Side-chain replacements in a minibinder against an ascorbate-specific EIIB component

The surface covered by the binder consisted of a helical face and its neighbouring loops on the ascorbate-specific PTS system EIIB component from the Terrabacteria group. It offered leucine and methionine side chains amid polar groups and lysines. Every binding effect described here, like every structure, was predicted by computation rather than measured.

Target sequence: MLKVLVACGCGMGSSQLLKKNCSTVLKNLGVEHTVHHTSIDEAKSTAHDYDLIVVGENFVSHLKVKEGTIVVGLKNLMNKKELETKLKESGIV

Starting binder, 65 residues: GGPFMNREYTPEELMRMYEREFGEVFAQNPEMRRIMIRIVRRDGRRSYRDARREIMRAFIRYLDQ

In the starting model, binder helix 1 lay against the target around C10 to L17 and K75 to M78. Helix 2 reached target M78, and helix 3 met target Q16, L17, M78 and K80. Each candidate was made from, and compared with, the best design so far, called the parent. All replacements were in the binder.

1. The first candidate combined E21Q and A27E in helix 1. E21 had hydrogen-bonded to target G11, G13 and S14 and rested against G13, while A27 had no lasting target contact. Predicted binding was essentially unchanged. Q21 bonded only to target S14, through its own backbone, and E27 stayed clear of the target, which suggested that the bonds to G11 and G13 were dispensable.

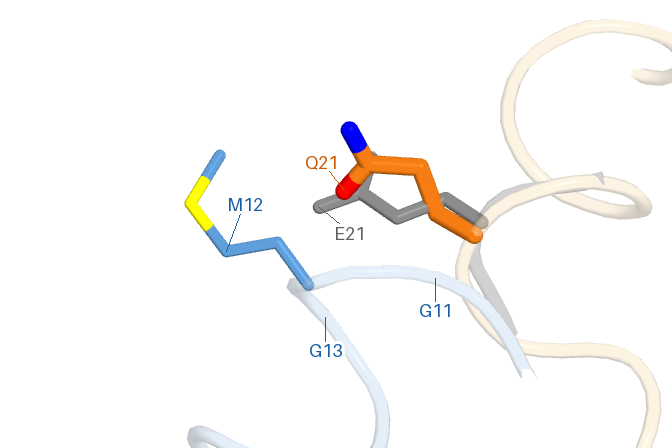
E21Q is shown with the old side chain in gray, the new one in orange, and target G11, M12 and G13 in blue. Only one of the repeated predictions is pictured each time, with dashes for its possible hydrogen bonds; the text counts only contacts that most of the models share.

2. F22T replaced a helix 1 phenylalanine that lay against target G13 and L17. The candidate scored far below the parent, and no reliable binding arrangement emerged. A small, polar threonine probably could not cover the surface that the ring had occupied, where the target's glycine left the backbone exposed.

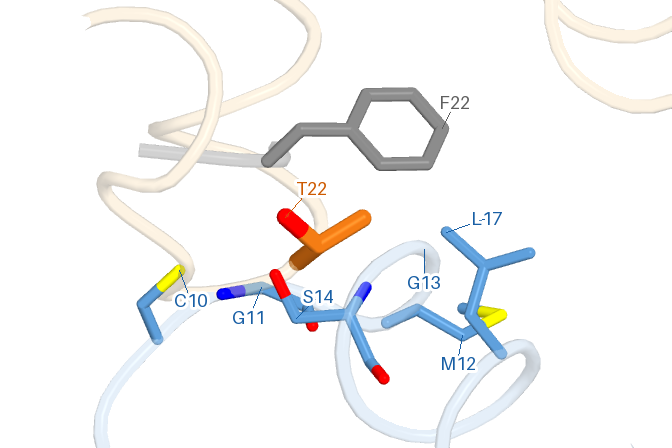
F22T is overlaid on the parent's pose, near target G13, S14 and L17.

3. R7E reversed the charge of a loop residue that had no persistent contact with the target. The predicted effect was neutral. The glutamate made no such contact either, so charge at this position appeared to matter little.

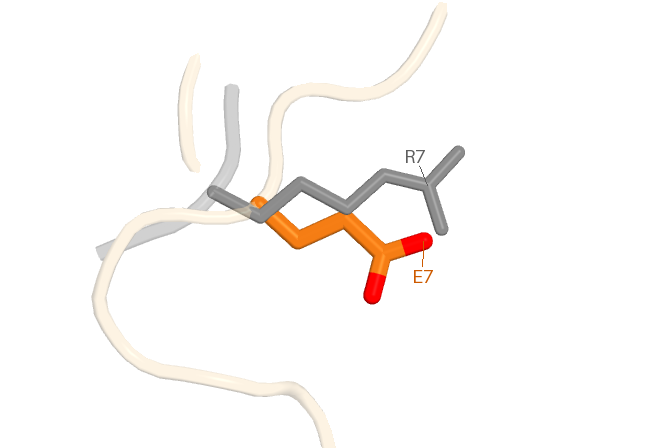
R7E is shown with no target residue near enough to be drawn.

4. Q28I and N29S altered the end of helix 1 and the following loop. Q28 had hydrogen-bonded to target N76 and the backbone of K75 and L77, while N29 had bonded to N76 and touched M78. Predicted binding was much weaker, and the binder could not be placed with confidence. Loss of the amide side chains that engaged this target loop was a plausible cause, although neither replacement was tested alone.

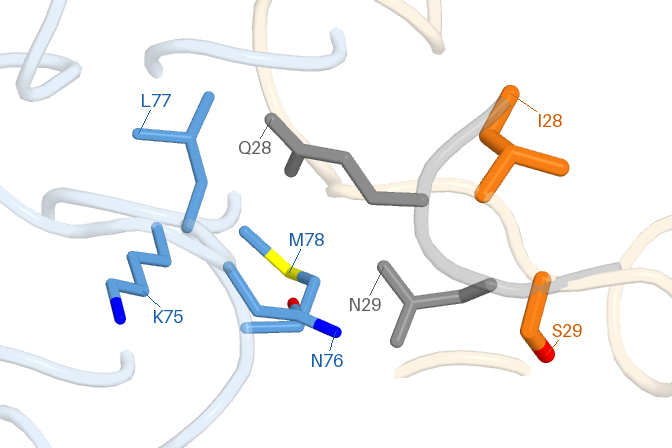
Q28I and N29S are overlaid on the parent's pose beside target K75, N76, L77 and M78.

5. R20V changed a helix 1 arginine that only grazed target G11. The candidate scored level with the parent. Valine brushed target C10 and G11 just as lightly, consistent with a peripheral position that contributed little.

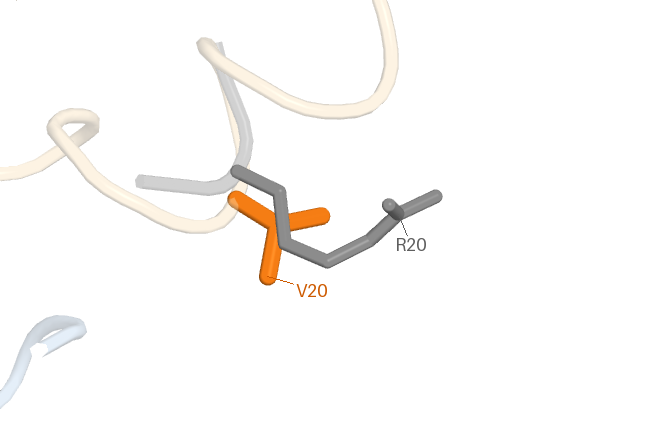
R20V is shown in a view that includes no target residues.

6. F22Y added a hydroxyl to the ring that covered target G13 and L17. Predicted binding stayed about the same. Tyrosine kept those contacts, suggesting that the ring did the work and the hydroxyl was merely tolerated.

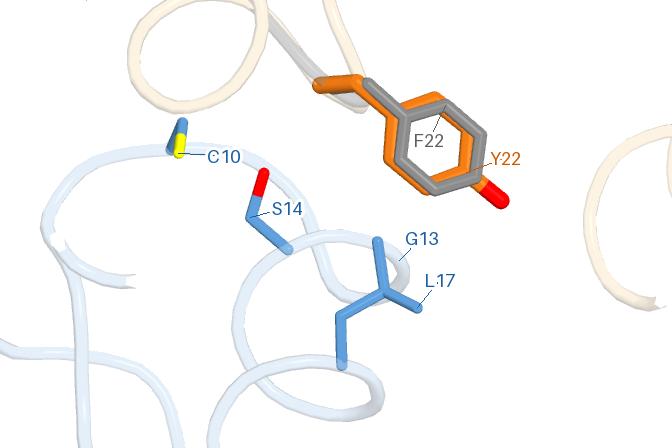
F22Y is shown with target C10, G13, S14 and L17.

7. V25Q exchanged a helix 1 valine that sat against target S14 and M78. The predicted effect was strongly negative, and the modelled complex had no dependable geometry. A longer, polar side chain was probably hard to accommodate in this largely nonpolar spot, since burying an amide without hydrogen-bond partners is costly.

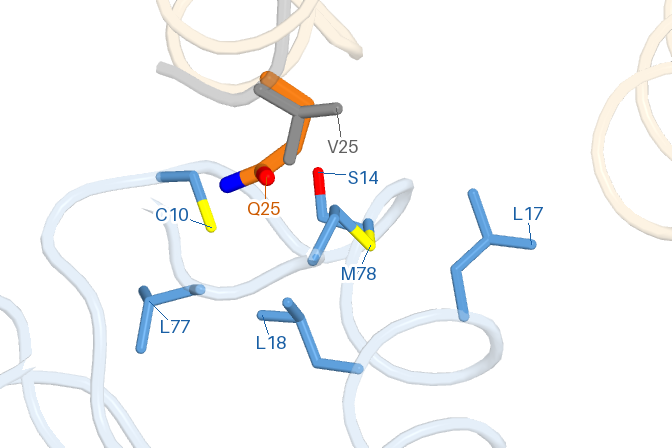
V25Q is shown among target C10, S14, L17, L18, L77 and M78.

8. R20M in helix 1 was paired with F59R in helix 3. R20 had skimmed target G11, and F59 had pressed against target L17. The candidate scored far below the parent and yielded no trustworthy placement. Because position 20 had tolerated valine, a charge introduced beside the target's leucine was the likelier cause, though the pairing left this unproven.

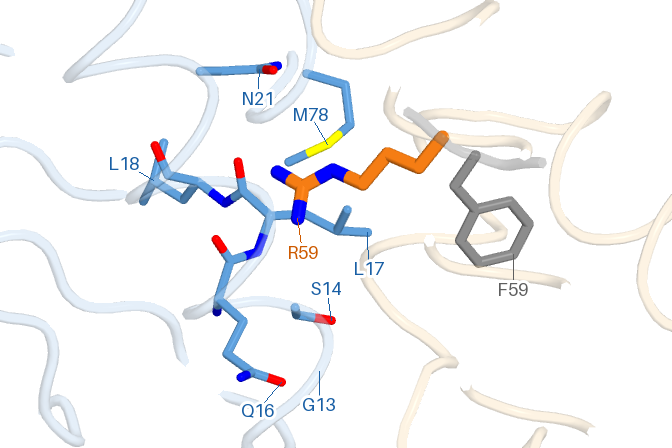
F59R is overlaid on the parent's pose, near target Q16, L17, N21 and M78.

9. F22L put a branched aliphatic side chain in place of the ring lying on target G13 and L17. Predicted binding was weaker. Leucine touched target G13 and S14 but no longer reached L17. Taken with the threonine and tyrosine results, this suggested that the position needed the breadth of an aromatic ring as well as nonpolar character.

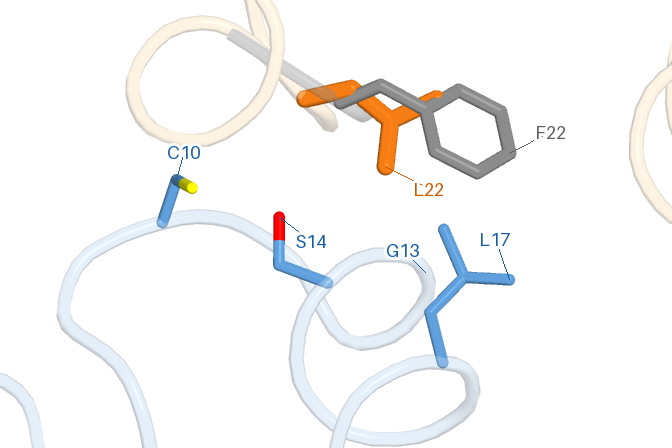
F22L is shown beside target C10, G13, S14 and L17.

10. I55V and I60L were made together in helix 3, where I55 had no sustained target contact and I60 only just reached target K20. The candidate scored above the parent, and both replacements were carried forward. L60 settled against K20, while V55 remained off the interface. Elsewhere, binder V25 gained contact with target L17, and binder E21 traded its bonds to target G11 and G13 for a backbone-to-backbone bond with S14. Leucine's shape may have fitted the nonpolar stem of the lysine better, but a contribution from I55V could not be excluded.

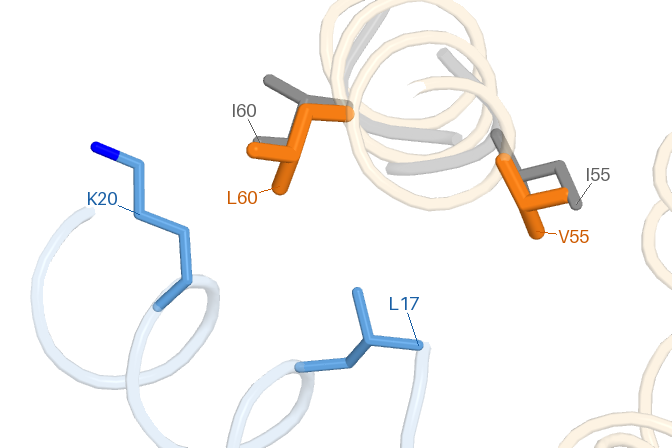
I60L and I55V are shown with target L17 and K20.

11. Q28W replaced the helix 1 glutamine that bonded to the backbone of target K75 and L77 and lay against N76. The predicted effect was positive, and this candidate became the parent. Tryptophan spread across target C10, L18, N76, L77 and M78, keeping the bond from its own backbone to N76. Binder M32 gained contact with target L17, as did binder L60 with target Q16 and L17, while binder E21 and E24 lost interactions with target G9, G13 and S14. Broader nonpolar burial apparently outweighed the lost hydrogen bonds, something the smaller isoleucine of candidate 4 may have been unable to provide.

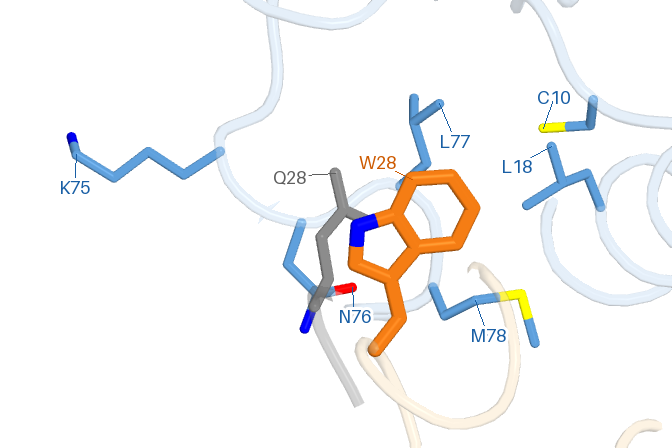
Q28W is shown with target C10, L18 and K75 to M78.

12. D50A removed a carboxylate from a helix 3 position with no regular target contact. The candidate scored below the parent. Alanine did not engage the target either, so the interface contacts offered no explanation.

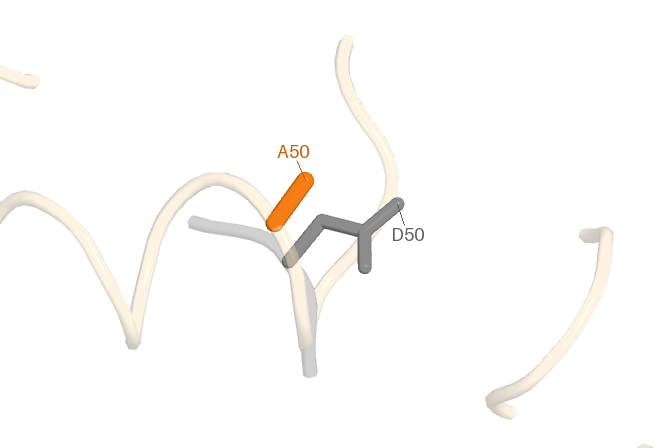
D50A is shown with no target residue within drawing range.

13. F4P, at a loop position with no lasting target contact, accompanied W28Q, which removed the ring covering target C10, L18 and N76 to M78. Predicted binding was weaker. P4 remained off the interface, and Q28 recovered its bonds to the target backbone, but binder M32 and L60 lost their contacts with target L17. This reversal of candidate 11 pointed to the missing tryptophan, although the proline's effect was not isolated.

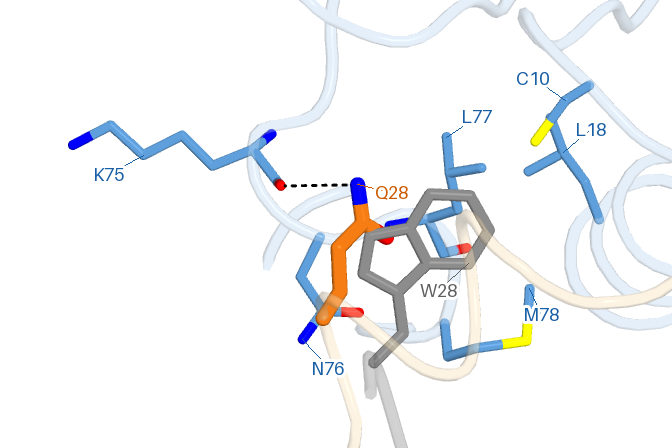
W28Q is shown beside target C10, L18 and K75 to M78.

14. W28Q was next combined with R52Y in helix 3. W28 had spanned target C10, L18 and N76 to M78, whereas R52 made only glancing contact with target G13 in this parent. The predicted effect was negative. Y52 hydrogen-bonded to target Q16 and Q28 again bonded to the target loop, but binder M32 and L60 parted from target L17. The new bond seemingly did not make up for the lost packing.

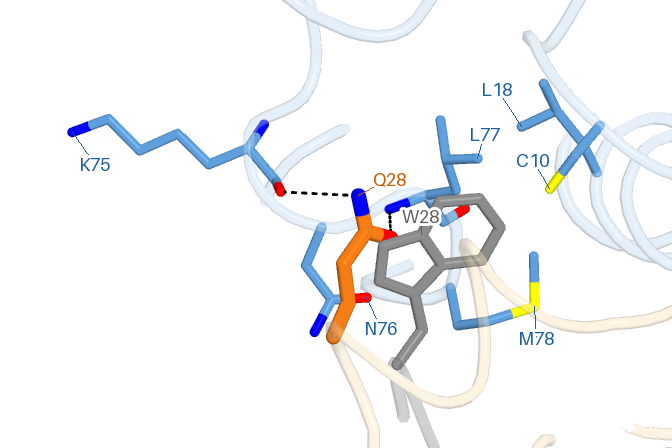
W28Q is shown with the target's C10, L18, N76, L77 and M78.

15. A51S added a hydroxyl at a helix 3 position that did not consistently meet the target. The candidate scored about the same as the parent. Serine also stayed off the interface, and although binder L60 lost contact with target L17, that contact alone appeared to count for little.

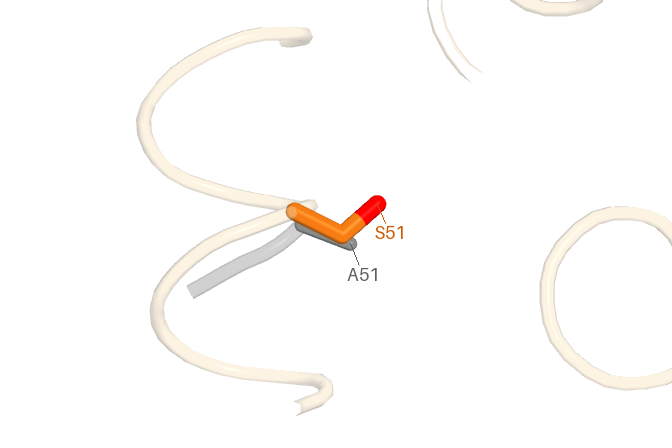
A51S is shown without target residues, as none lay close enough.

16. W28Q was paired with I39V in helix 2. The tryptophan had lain across target C10, L18 and N76 to M78, and I39 had no stable target contact. Predicted binding was weaker than the parent's. V39 stayed away from the target, Q28 resumed its bonds to the target backbone, and binder M32 and L60 again lost target L17. The recurring pattern made removal of the ring the likeliest cause.

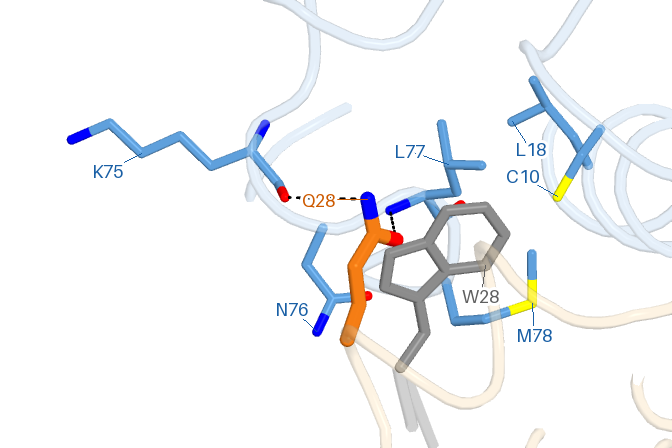
W28Q is shown near target C10, L18 and the K75 to M78 loop.

17. W28Q was combined with F59L, changing both the ring over target C10, L18 and N76 to M78 and the helix 3 ring on target L17. The predicted effect was roughly neutral, and the parent was retained. L59 kept the L17 contact, Q28 bonded to the target loop, and binder E21 gained backbone bonds to target G13 and S14. Binder M32 and L63 lost target L17, but binder L60 kept it, unlike in the other W28Q candidates. A slightly different seating may have offset the loss of tryptophan, though the contacts did not settle the question.

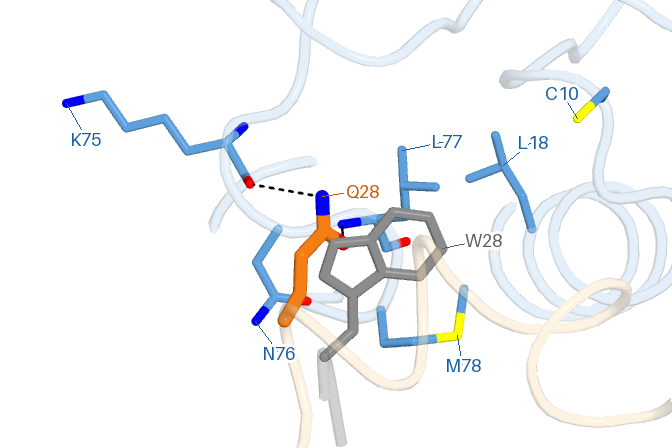
W28Q is shown against target C10, L18, K75, N76, L77 and M78.

18. F59L was made alone, replacing the phenylalanine on target L17 with W28 still in place. Predicted binding was about equal to that of the parent, which was kept. Leucine maintained the L17 contact, and binder V25 gained contact with target M78. Position 59 therefore seemed to accept either nonpolar side chain, and any benefit of leucine in candidate 17 did not carry over to this background.

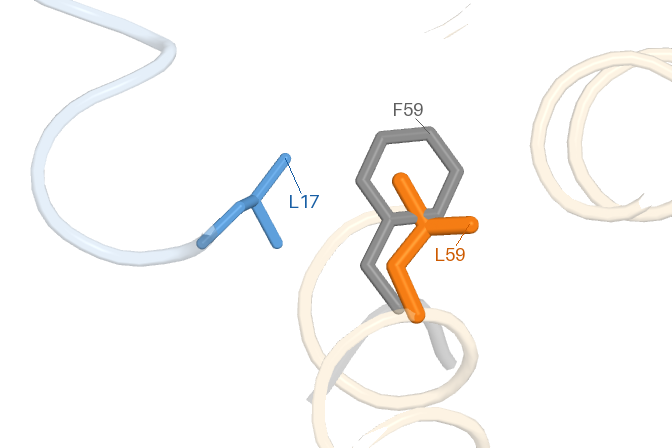
F59L is shown next to target L17.

The best design overall was candidate 11, which carried Q28W, I55V and I60L. It scored above the starting design, and its interface was predicted with confidence.

Final sequence: GGPFMNREYTPEELMRMYEREFGEVFAWNPEMRRIMIRIVRRDGRRSYRDARREVMRAFLRYLDQ

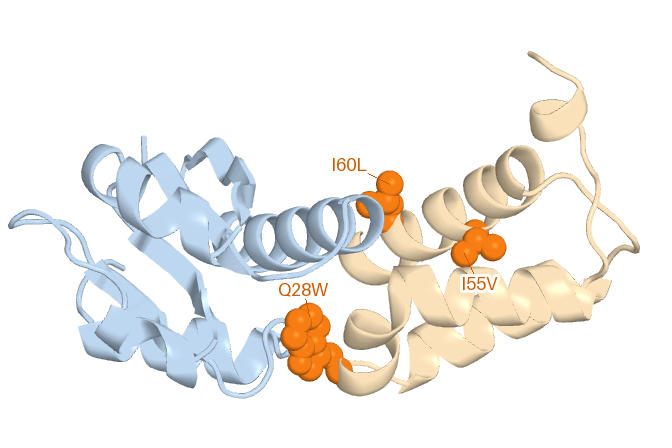
The final complex is shown with the target in pale blue, the binder in pale orange, and the side chains changed by Q28W, I55V and I60L as orange spheres.

The predictions favored a binder that enclosed target L17 in nonpolar side chains, supplied here by F22, V25, M32, M56, F59, L60 and L63. Binder position 22 did best with an aromatic ring, either phenylalanine or tyrosine, and position 25 with compact valine rather than glutamine, while position 59 accepted phenylalanine or leucine. At position 28, tryptophan reaching target C10, L18 and N76 to M78 was preferred to glutamine, except alongside L59, where the two were comparable. Leucine at position 60, against target K20, was favored in combination with V55. At the rim, binder D64 formed modelled salt bridges with target K20 and K27, although it was never varied.

The changes to avoid, on these predictions, were loss of the ring at binder position 22, a long polar side chain at 25, the Q28I and N29S pair, and probably a positive charge at 59. Replacements at the peripheral or noncontacting positions 7, 20, 21, 27 and 51 brought no predicted gain, and the result for D50A cautioned against assuming that any residue off the interface could be replaced freely.